Changes to a nanobody modelled against a Shuttleworthia HDIG domain protein

Target, the HDIG domain protein or one domain of it: MIQLSEQVNPDYIILVEDILSDADFQSLEQYRQHISSNRLQHSINVSYLSWWLARKMNADERMAARAGLLHDFCMYDFYDPANACNESQLLHHPKVAAETSRSHFEISQIEYEAILTHMYPFGPRPLSKVGWIVSHADKMSAFSEMTHVRLGLNRRGRLIPLCGNCA

Starting binder, a 121-residue nanobody: QVQLVESGGGLVQPGGSLRLSCAASGITLDGAIMGWYRQAPGKQRELVARSFVYRPPKYADSVKGRFTISRDNDKSTVYLQMNSLKPEDTAVYYCNILLLPAEFPDLILSWGQGTQVTVSS

The predicted pose of the binder on its target:
């Protein structure tokens, strides 16, 4: 049984509860993202890492958490050939995610741009601290999900790797 | 392992009331984001009511004033009181729990099996 004392920081949750409760956003669970994750799980991981990085870098915590959560808000399977277009999904999905996020939620220009640039260097360069944070958090989360290296926060709120054998 | 069991659905006449229950096992509800959702045939699943951790409950506009979400953490149960039911409330109702452990990549999102609510004369 998971104990509440082992949950993410309440200061993070309050920033994103509205997005997490949205039915369209929760539907991201149906899309596979990496070997050991789905798009919902990946989005939450990136959001929490972005929030944590923003705290360390004195960047906007709310924008980082929300842009990180919304960065892959695309309601389609990236790997289905029926969804192919003239450009790669590396370049396409950030545009779709940014527009889908804007249509569902009130987001700032900084959050919108952070979503657009999260695939750098395979896409446009980030324009803000928030954009750089989301881009880095996305890569950190993808690595953790593909390698089964779990991450956690210690008692002082520092990010640490956790035992891979726990998987 | 988290398991959710909904109950309380059924057939009711317009204007009637039902109370849905969602009993959780394998988890405490403290700190969980909880919600009731519904899906009518041919439509997308929609949020009906949510019980936030740090905010007051919120309701879909179509049910506001008629439905009330509540939780009893000691019994690990979430409730949806549905009053003044209308034919358009006919749907399968699902509860879910979202819990974010500090360890990631990890996520607990668990759905109940659903309970049918039918409102017809």
């Amino acid at each position: 049984m998971i104990q509440l004392s082992e949950q993410v920081n309440p200061d993070y949750i309050i920033l994103v509860e509205d997005i997490l409760s949205d039915a369209d956003f929760q539907s991201l669970e149906q899309y596979r993202q990496h070997i050991s994750s789905n798009r919902l799980q990946h989005s939450i991981n990136v959001s929490y890492l972005s929030w944590w990085l923003a705290r360390k870098m004195n960047a906007d915590e709310r924008m980082a958490a929300r842009a990180g959560l919304l960065h892959d808000f695309c309601m389609y399977d990236f790997y289905d050939p029926a969804n192919a277009c003239n450009e790669s999904q590396l370049l396409h999905h950030p545009k779709v995610a940014a527009e889908t996020s804007r249509s569902h939620f009130e987001i700032s220009q900084i959050e919108y741009e952070a979503i657009l640039t999260h695939m750098y260097p395979f896409g446009p360069r980030p324009l803000s601290k928030v954009g750089w944070i989301v881009s880095h958090a996305d890569k950190m989360s993808a690595f953790s999900e593909m390698t089964h290296v779990r991450l956690g926060l210690n008692r002082r709120g520092r990010l640490i790797p956790l035992c891979g054998n726990c998987a | 392992q988290v398991q959710l069991v909904e109950s309380g659905g059924g057939l009711v006449q317009p204007g009637g009331s039902l109370r849905l229950s969602c009993a959780a096992s394998g988890i405490t509800l403290d700190g969980a984001i909880m919600g009731w959702y519904r899906q009518a045939p041919g439509k997308q699943r929609e949020l009906v009511a949510r019980s936030f951790v740090y905010r007051p409950p919120k309701y879909a506009d179509s049910v506001k004033g008629r439905f009330t979400i509540s939780r009893d953490n000691d019994k690990s149960t979430v409730y949806l009181q549905m009053n003044s039911l209308k034919p358009e409330d006919t749907a399968v109702y699902y509860c879910n729990i979202l819990l974010l452990p500090a360890e990631f990549p990890d996520l607990i999102l668990s759905w109940g099996q659903g309970t049918q609510v039918t409102v017809s004369s």

The site combined a largely helical target surface (I13, I14, E17, L20, Q26, Q41, I44, Y48) with a loop around Q7 and a strand around R150. The binder's CDR2 lay near target E17, while CDR3 reached across hydrophobic side chains to the strand. Both chains were numbered sequentially, without an antibody numbering scheme. All structures and binding changes came from computer prediction, and none was measured in the lab.

Variant 1 combined G26N, L98V and L100R. Binder G26 had grazed target M1 and I2, L98 had rested on target L20, and L100 had packed against target V8, I13 and I44, with a backbone hydrogen bond to V8. When these changes entered the binder, predicted affinity fell sharply. No reliable pose emerged. A charge in the hydrophobic site of L100 was a plausible cause, though it was not tested alone.

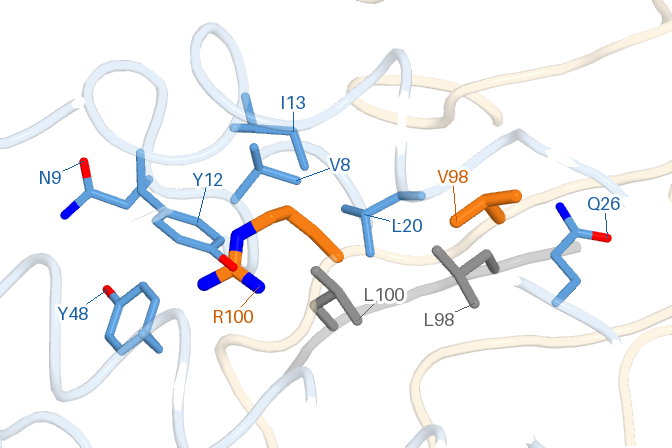
L100R and L98V near target V8, I13 and L20, with old side chains gray, new ones orange and target residues blue. In every panel, a dashed line is a polar contact in that particular model; the text goes by what most predictions agree on, which may be fewer bonds.

Variant 2 paired L100F, at that hydrophobic site, with F104L. Binder F104 had contacted target N45, Y48, L49, L151 and L159 and formed a backbone hydrogen bond with L151. The mutant's modelled binding was diminished. F100 kept target V8 and I44 but lost I13 and the hydrogen bond, while L104 only brushed target L162. Both residues remained hydrophobic, so shape probably mattered.

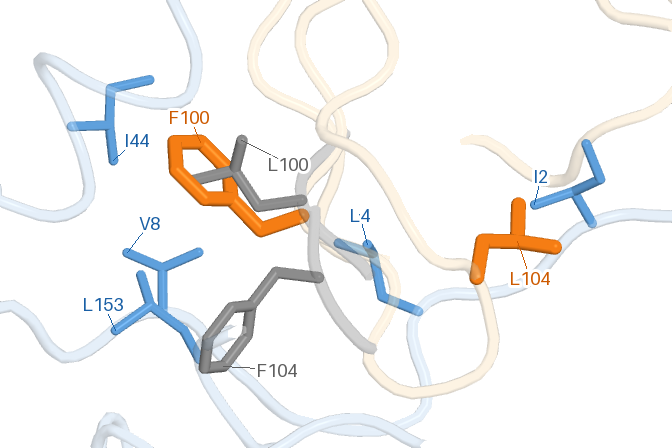
F104L and L100F near target V8, I44 and L153, with the old binder laid onto the new pose.

Variant 3 carried T28N, F104M and P105A. Binder T28 had no stable contact, F104 lay against target Y48 and L151, and P105 touched target E145 and R150, its backbone bonding to Q41. In short, binding was predicted to stay about the same, and the parent sequence was retained. N28 remained free, M104 packed against target I44 and Y48, and A105 against R150. Flexible methionine may have supplied enough hydrophobic contact to replace the ring.

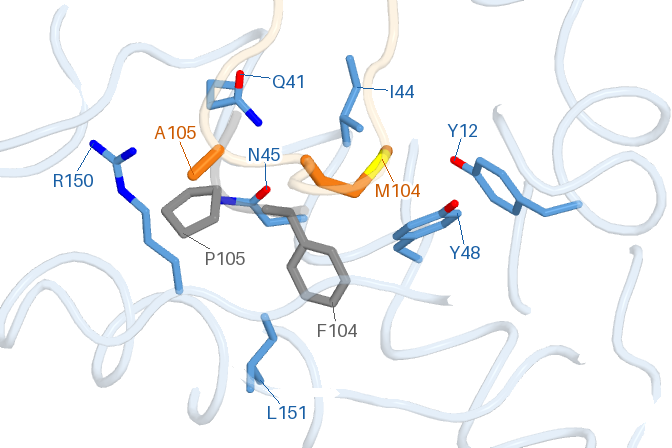
F104M and P105A near target I44, Y48 and R150.

Variant 4 joined L100I, beside target V8, to D106R, which replaced a salt-bridge partner of target R150. With both in place, computed affinity fell. I100 contacted target I13, L20 and I44 but lost V8, and R106 sat close to target R150. Exchanging attraction for repulsion probably contributed.

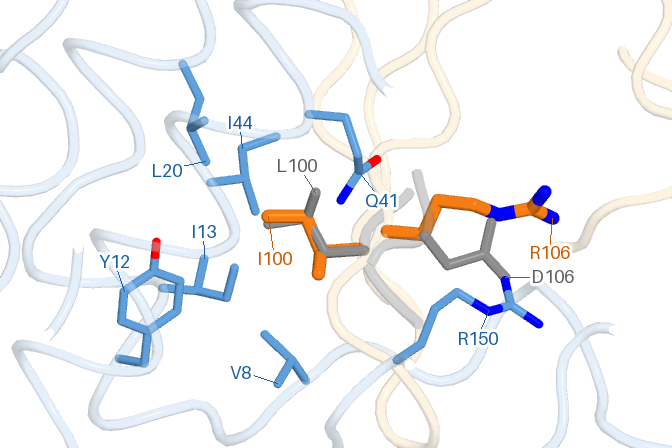
L100I and D106R near target V8, I13, I44 and R150.

Variant 5 combined E103W, D106R and L109Y. Binder E103 and D106 had formed salt bridges with target R150, E103 had also touched target L162, and L109 had rested on target E29. Predicted binding of this mutant was greatly diminished. The model could not place it with confidence, possibly because the acidic partners of target R150 were gone and a positive charge had been added.

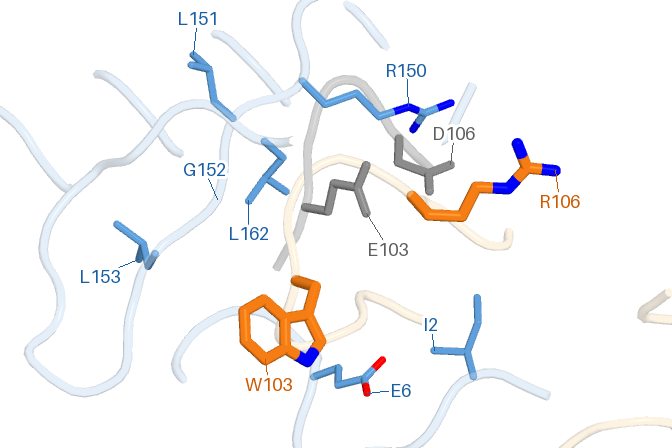
E103W and D106R near target R150 and L162, with the variant laid onto the earlier design's pose.

Variant 6 comprised A102V, E103V and D106N. Binder A102 had touched target Q7 and bonded to the E6 backbone, while both acids had paired with target R150. The short version was a prediction of worse binding. V103 still packed against target R150 and L162, but V102 and N106 made only glancing contacts, and binder L100 lost its hydrogen bond. Neutral residues apparently could not replace the salt bridges, although A102V may have shared the cost.

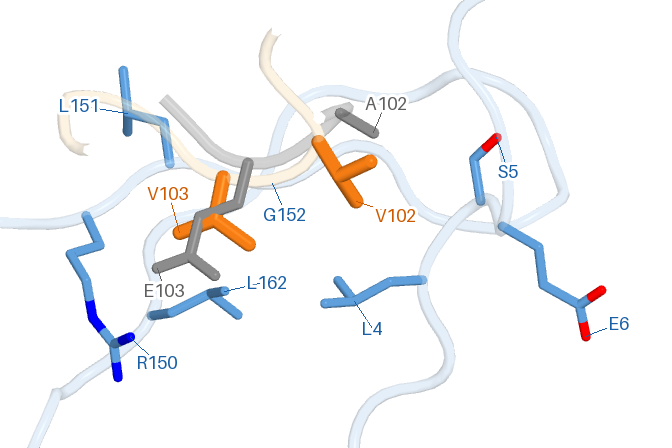
A102V and E103V near target E6, R150 and L162.

Variant 7 introduced P105Y and L109I, where the proline had contacted target Q41, E145 and R150 and the leucine target E29. When both were put in, modelled affinity dropped. Y105 lay against target N45 and R150 without the Q41 hydrogen bond, and I109 moved to target Q26. Binder Y37 and R55 also lost polar contacts, suggesting that the bulky ring disturbed the wider fit.

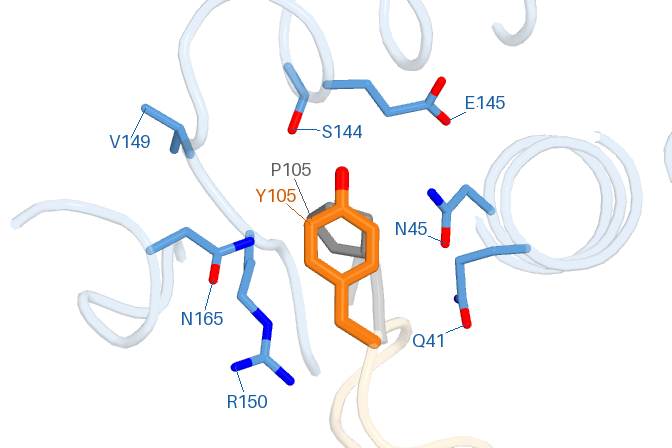
P105Y near target Q41, N45 and R150.

Variant 8 contained V53L, L98P and P101R. The backbone of binder V53 had bonded to target E17, L98 had touched target L20, and P101 had skimmed target I2 and E6 to V8. The mutant was computed to bind far less well. Its placement was uncertain, so contacts offered no explanation. Moving a proline within CDR3 may have distorted the loop.

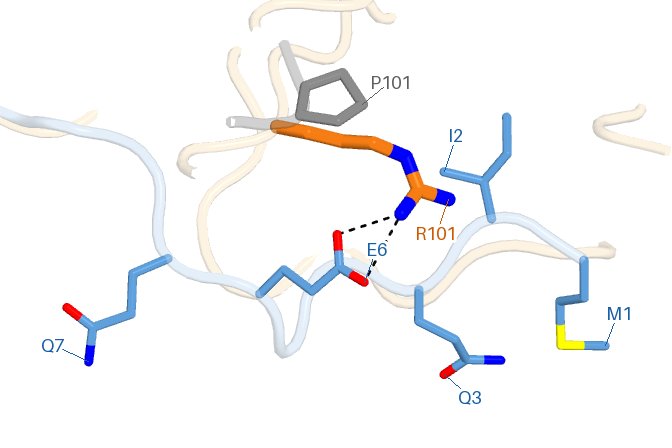
P101R near target I2, E6 and Q7.

Variant 9 carried T28Y, R55H and A102W. Binder T28 had been free, R55 had formed a salt bridge with target E17 and a hydrogen bond to the I14 backbone, and A102 had lain along target E6 and Q7. In brief, weaker binding was expected. No dependable pose was obtained. Tryptophan may have been too large for the alanine's place.

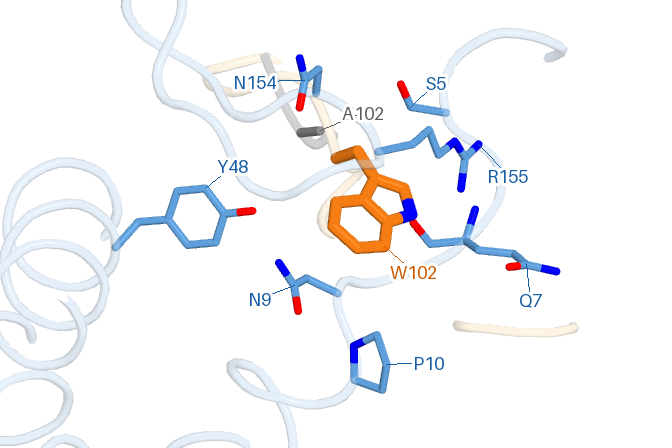
A102W near target S5, Q7 and Y48.

Variant 10 combined T28I, R55V and L98V, altering the free threonine, the arginine at target E17 and the leucine on target L20. With these in the binder, predicted affinity rose, and this became the parent sequence. The pose shifted: I28 grazed target I2 and S5, V55 packed against I14, and V98 kept L20. Binder R50 took over the salt bridge to target E17, which may have made R55 dispensable. The presence of L98V here suggested that the other changes had driven the loss in variant 1.

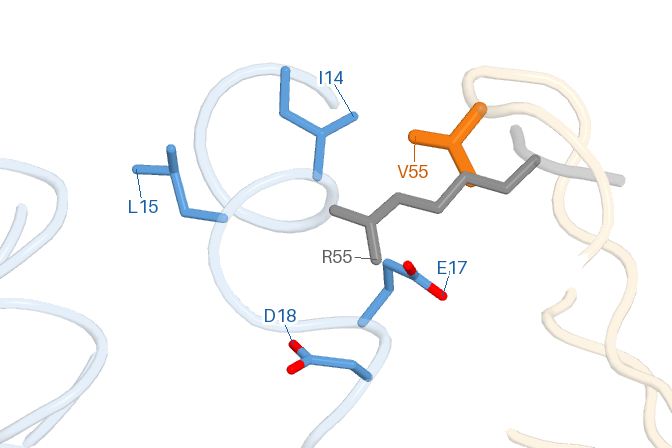
R55V near target I14, E17 and D18.

Variant 11 paired G31A with L99P. In the new parent sequence, the G31 backbone had bonded to target Q7, and L99 had touched target S5 and Q7. The mutant's modelled binding was sharply diminished. No trustworthy pose resulted. Both changes restricted backbone geometry, perhaps spoiling the approach to this target loop.

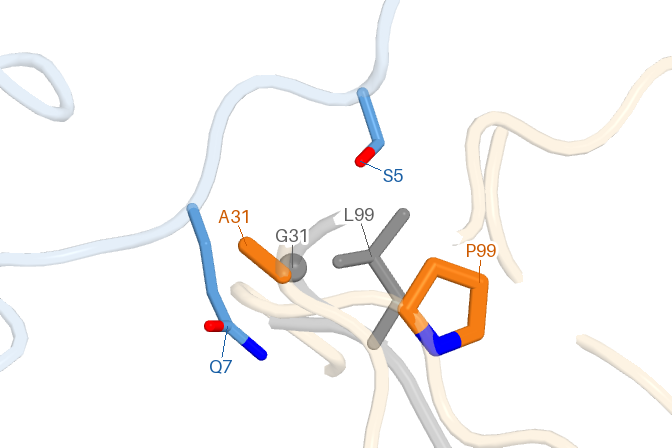
G31A and L99P near target S5 and Q7, with the variant laid onto the earlier design's pose.

Variant 12 joined G26N to I33F. Binder G26 had brushed target M1, and I33 had rested on target E17. In short, much worse binding was predicted. N26 made no lasting contact, while F33 spread across target E17, L20 and S21. The pose shifted, CDR3 gained contacts, and binder R50 lost its hydrogen bond to target S21. The ring may have crowded the helix, but the contacts did not explain so large a loss.

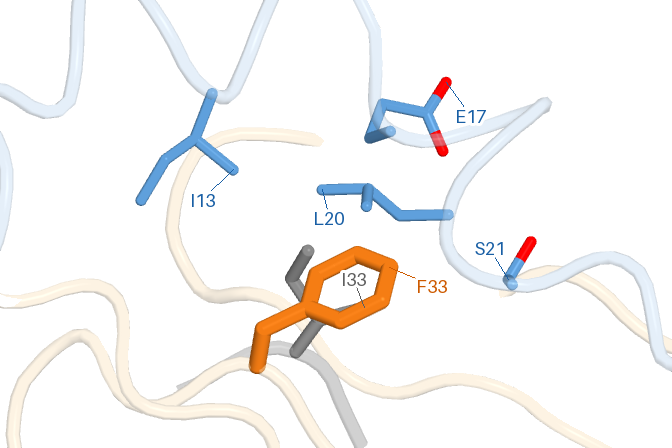
I33F near target E17, L20 and S21.

Variant 13 comprised G26E, A32M and L99T. Binder G26 and A32 had lightly touched target M1 and Q7, respectively, and L99 had packed against target S5 and Q7. Once these were introduced, computed affinity fell steeply. The pose was unresolved. Every replacement of G26 or L99 had accompanied a large loss, hinting that CDR1 needed the flexible glycine and the target loop a hydrophobic partner, although neither was isolated.

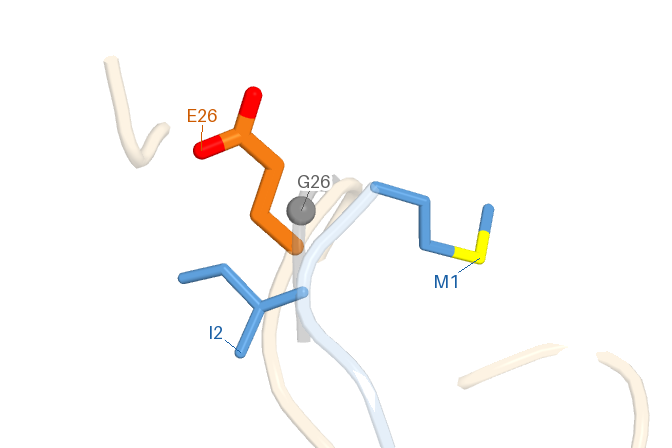
G26E near target M1 and I2, with the variant laid onto the earlier design's pose.

Variant 14 introduced P101G and L107V. Binder P101 had skimmed target E6, Q7 and V8, while L107 had packed against target L40 and I44, its backbone bonding to Q41. The mutant's predicted binding was enhanced, and both changes entered the parent sequence. G101 and V107 kept the same partners. Elsewhere, binder L100 reached target L20, F104 reached R150, and E103 gained a backbone hydrogen bond with L153. A more flexible, less bulky CDR3 may have settled closer to the target.

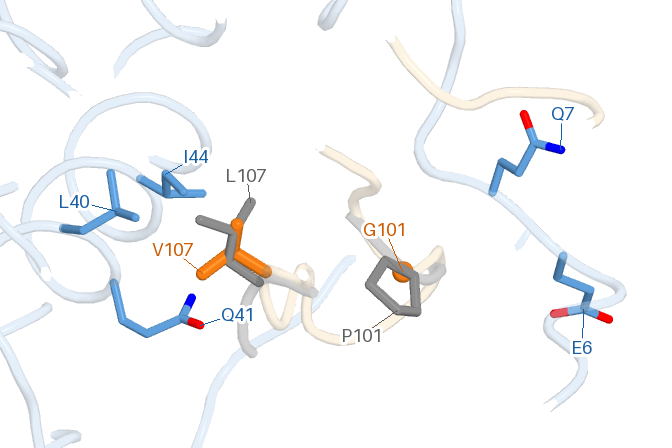
L107V and P101G near target E6, Q7, L40, Q41 and I44.

Variant 15 combined V53L, V55R and I108V. Binder V53 and I108 had lacked stable contacts in the parent sequence, and V55 had rested on target I14. The short version was a prediction of better binding, and all three changes were kept. L53 packed against target I13 and bonded through its backbone to E17, while V108 touched target L4. The restored R55 formed salt bridges with target E17 and D18, which may have outweighed repulsion from nearby target R62 and R66. Because V53L had also appeared in variant 8 and valine at 55 in variant 10, any benefit probably depended on context.

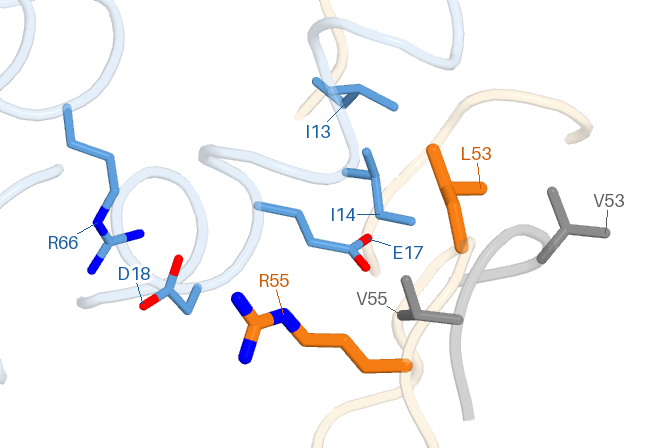
V55R and V53L near target I13, E17, D18 and R66.

Variant 15 was the best design overall, with a confidently modelled interface and far better predicted binding than the start. It retained T28I, V53L, L98V, P101G, L107V and I108V.

Its sequence: QVQLVESGGGLVQPGGSLRLSCAASGIILDGAIMGWYRQAPGKQRELVARSFLYRPPKYADSVKGRFTISRDNDKSTVYLQMNSLKPEDTAVYYCNIVLLGAEFPDVVLSWGQGTQVTVSS

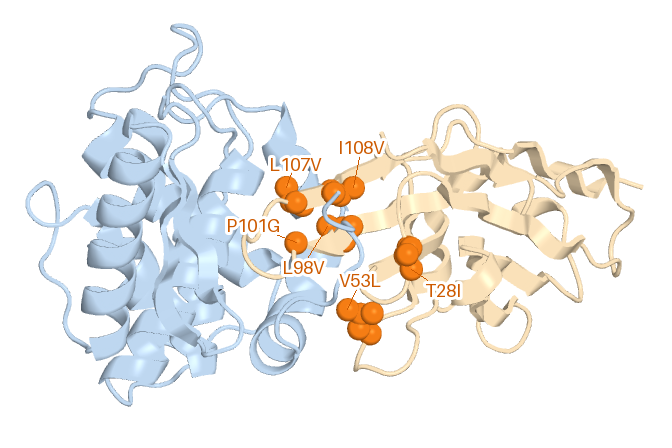
The whole final complex, with the target pale blue, the binder pale orange and side chains differing from the start as orange spheres.

Taken together, the predictions favored hydrophobic residues of moderate size on the target's helical surface: binder L100 against target V8, I13, L20 and I44, V107 against L40 and I44, and L53 beside Y54 against I13. They favored an acid at binder 106 facing target R150, and a basic residue facing target E17, supplied by R50 or R55 depending on the pose. At the target strand, the best design used F104 for packing and E103 for a backbone bond, although methionine at 104 had been tolerated. Binder 102 and 105 appeared to suit compact residues, and glycine suited 101. The predictions disfavored positive charge at binder 100 or 106, large rings at 33, 102 or 105, new prolines at 98 or 99, and replacement of G26 or L99. Because changes were always made in groups, each preference remained an inference.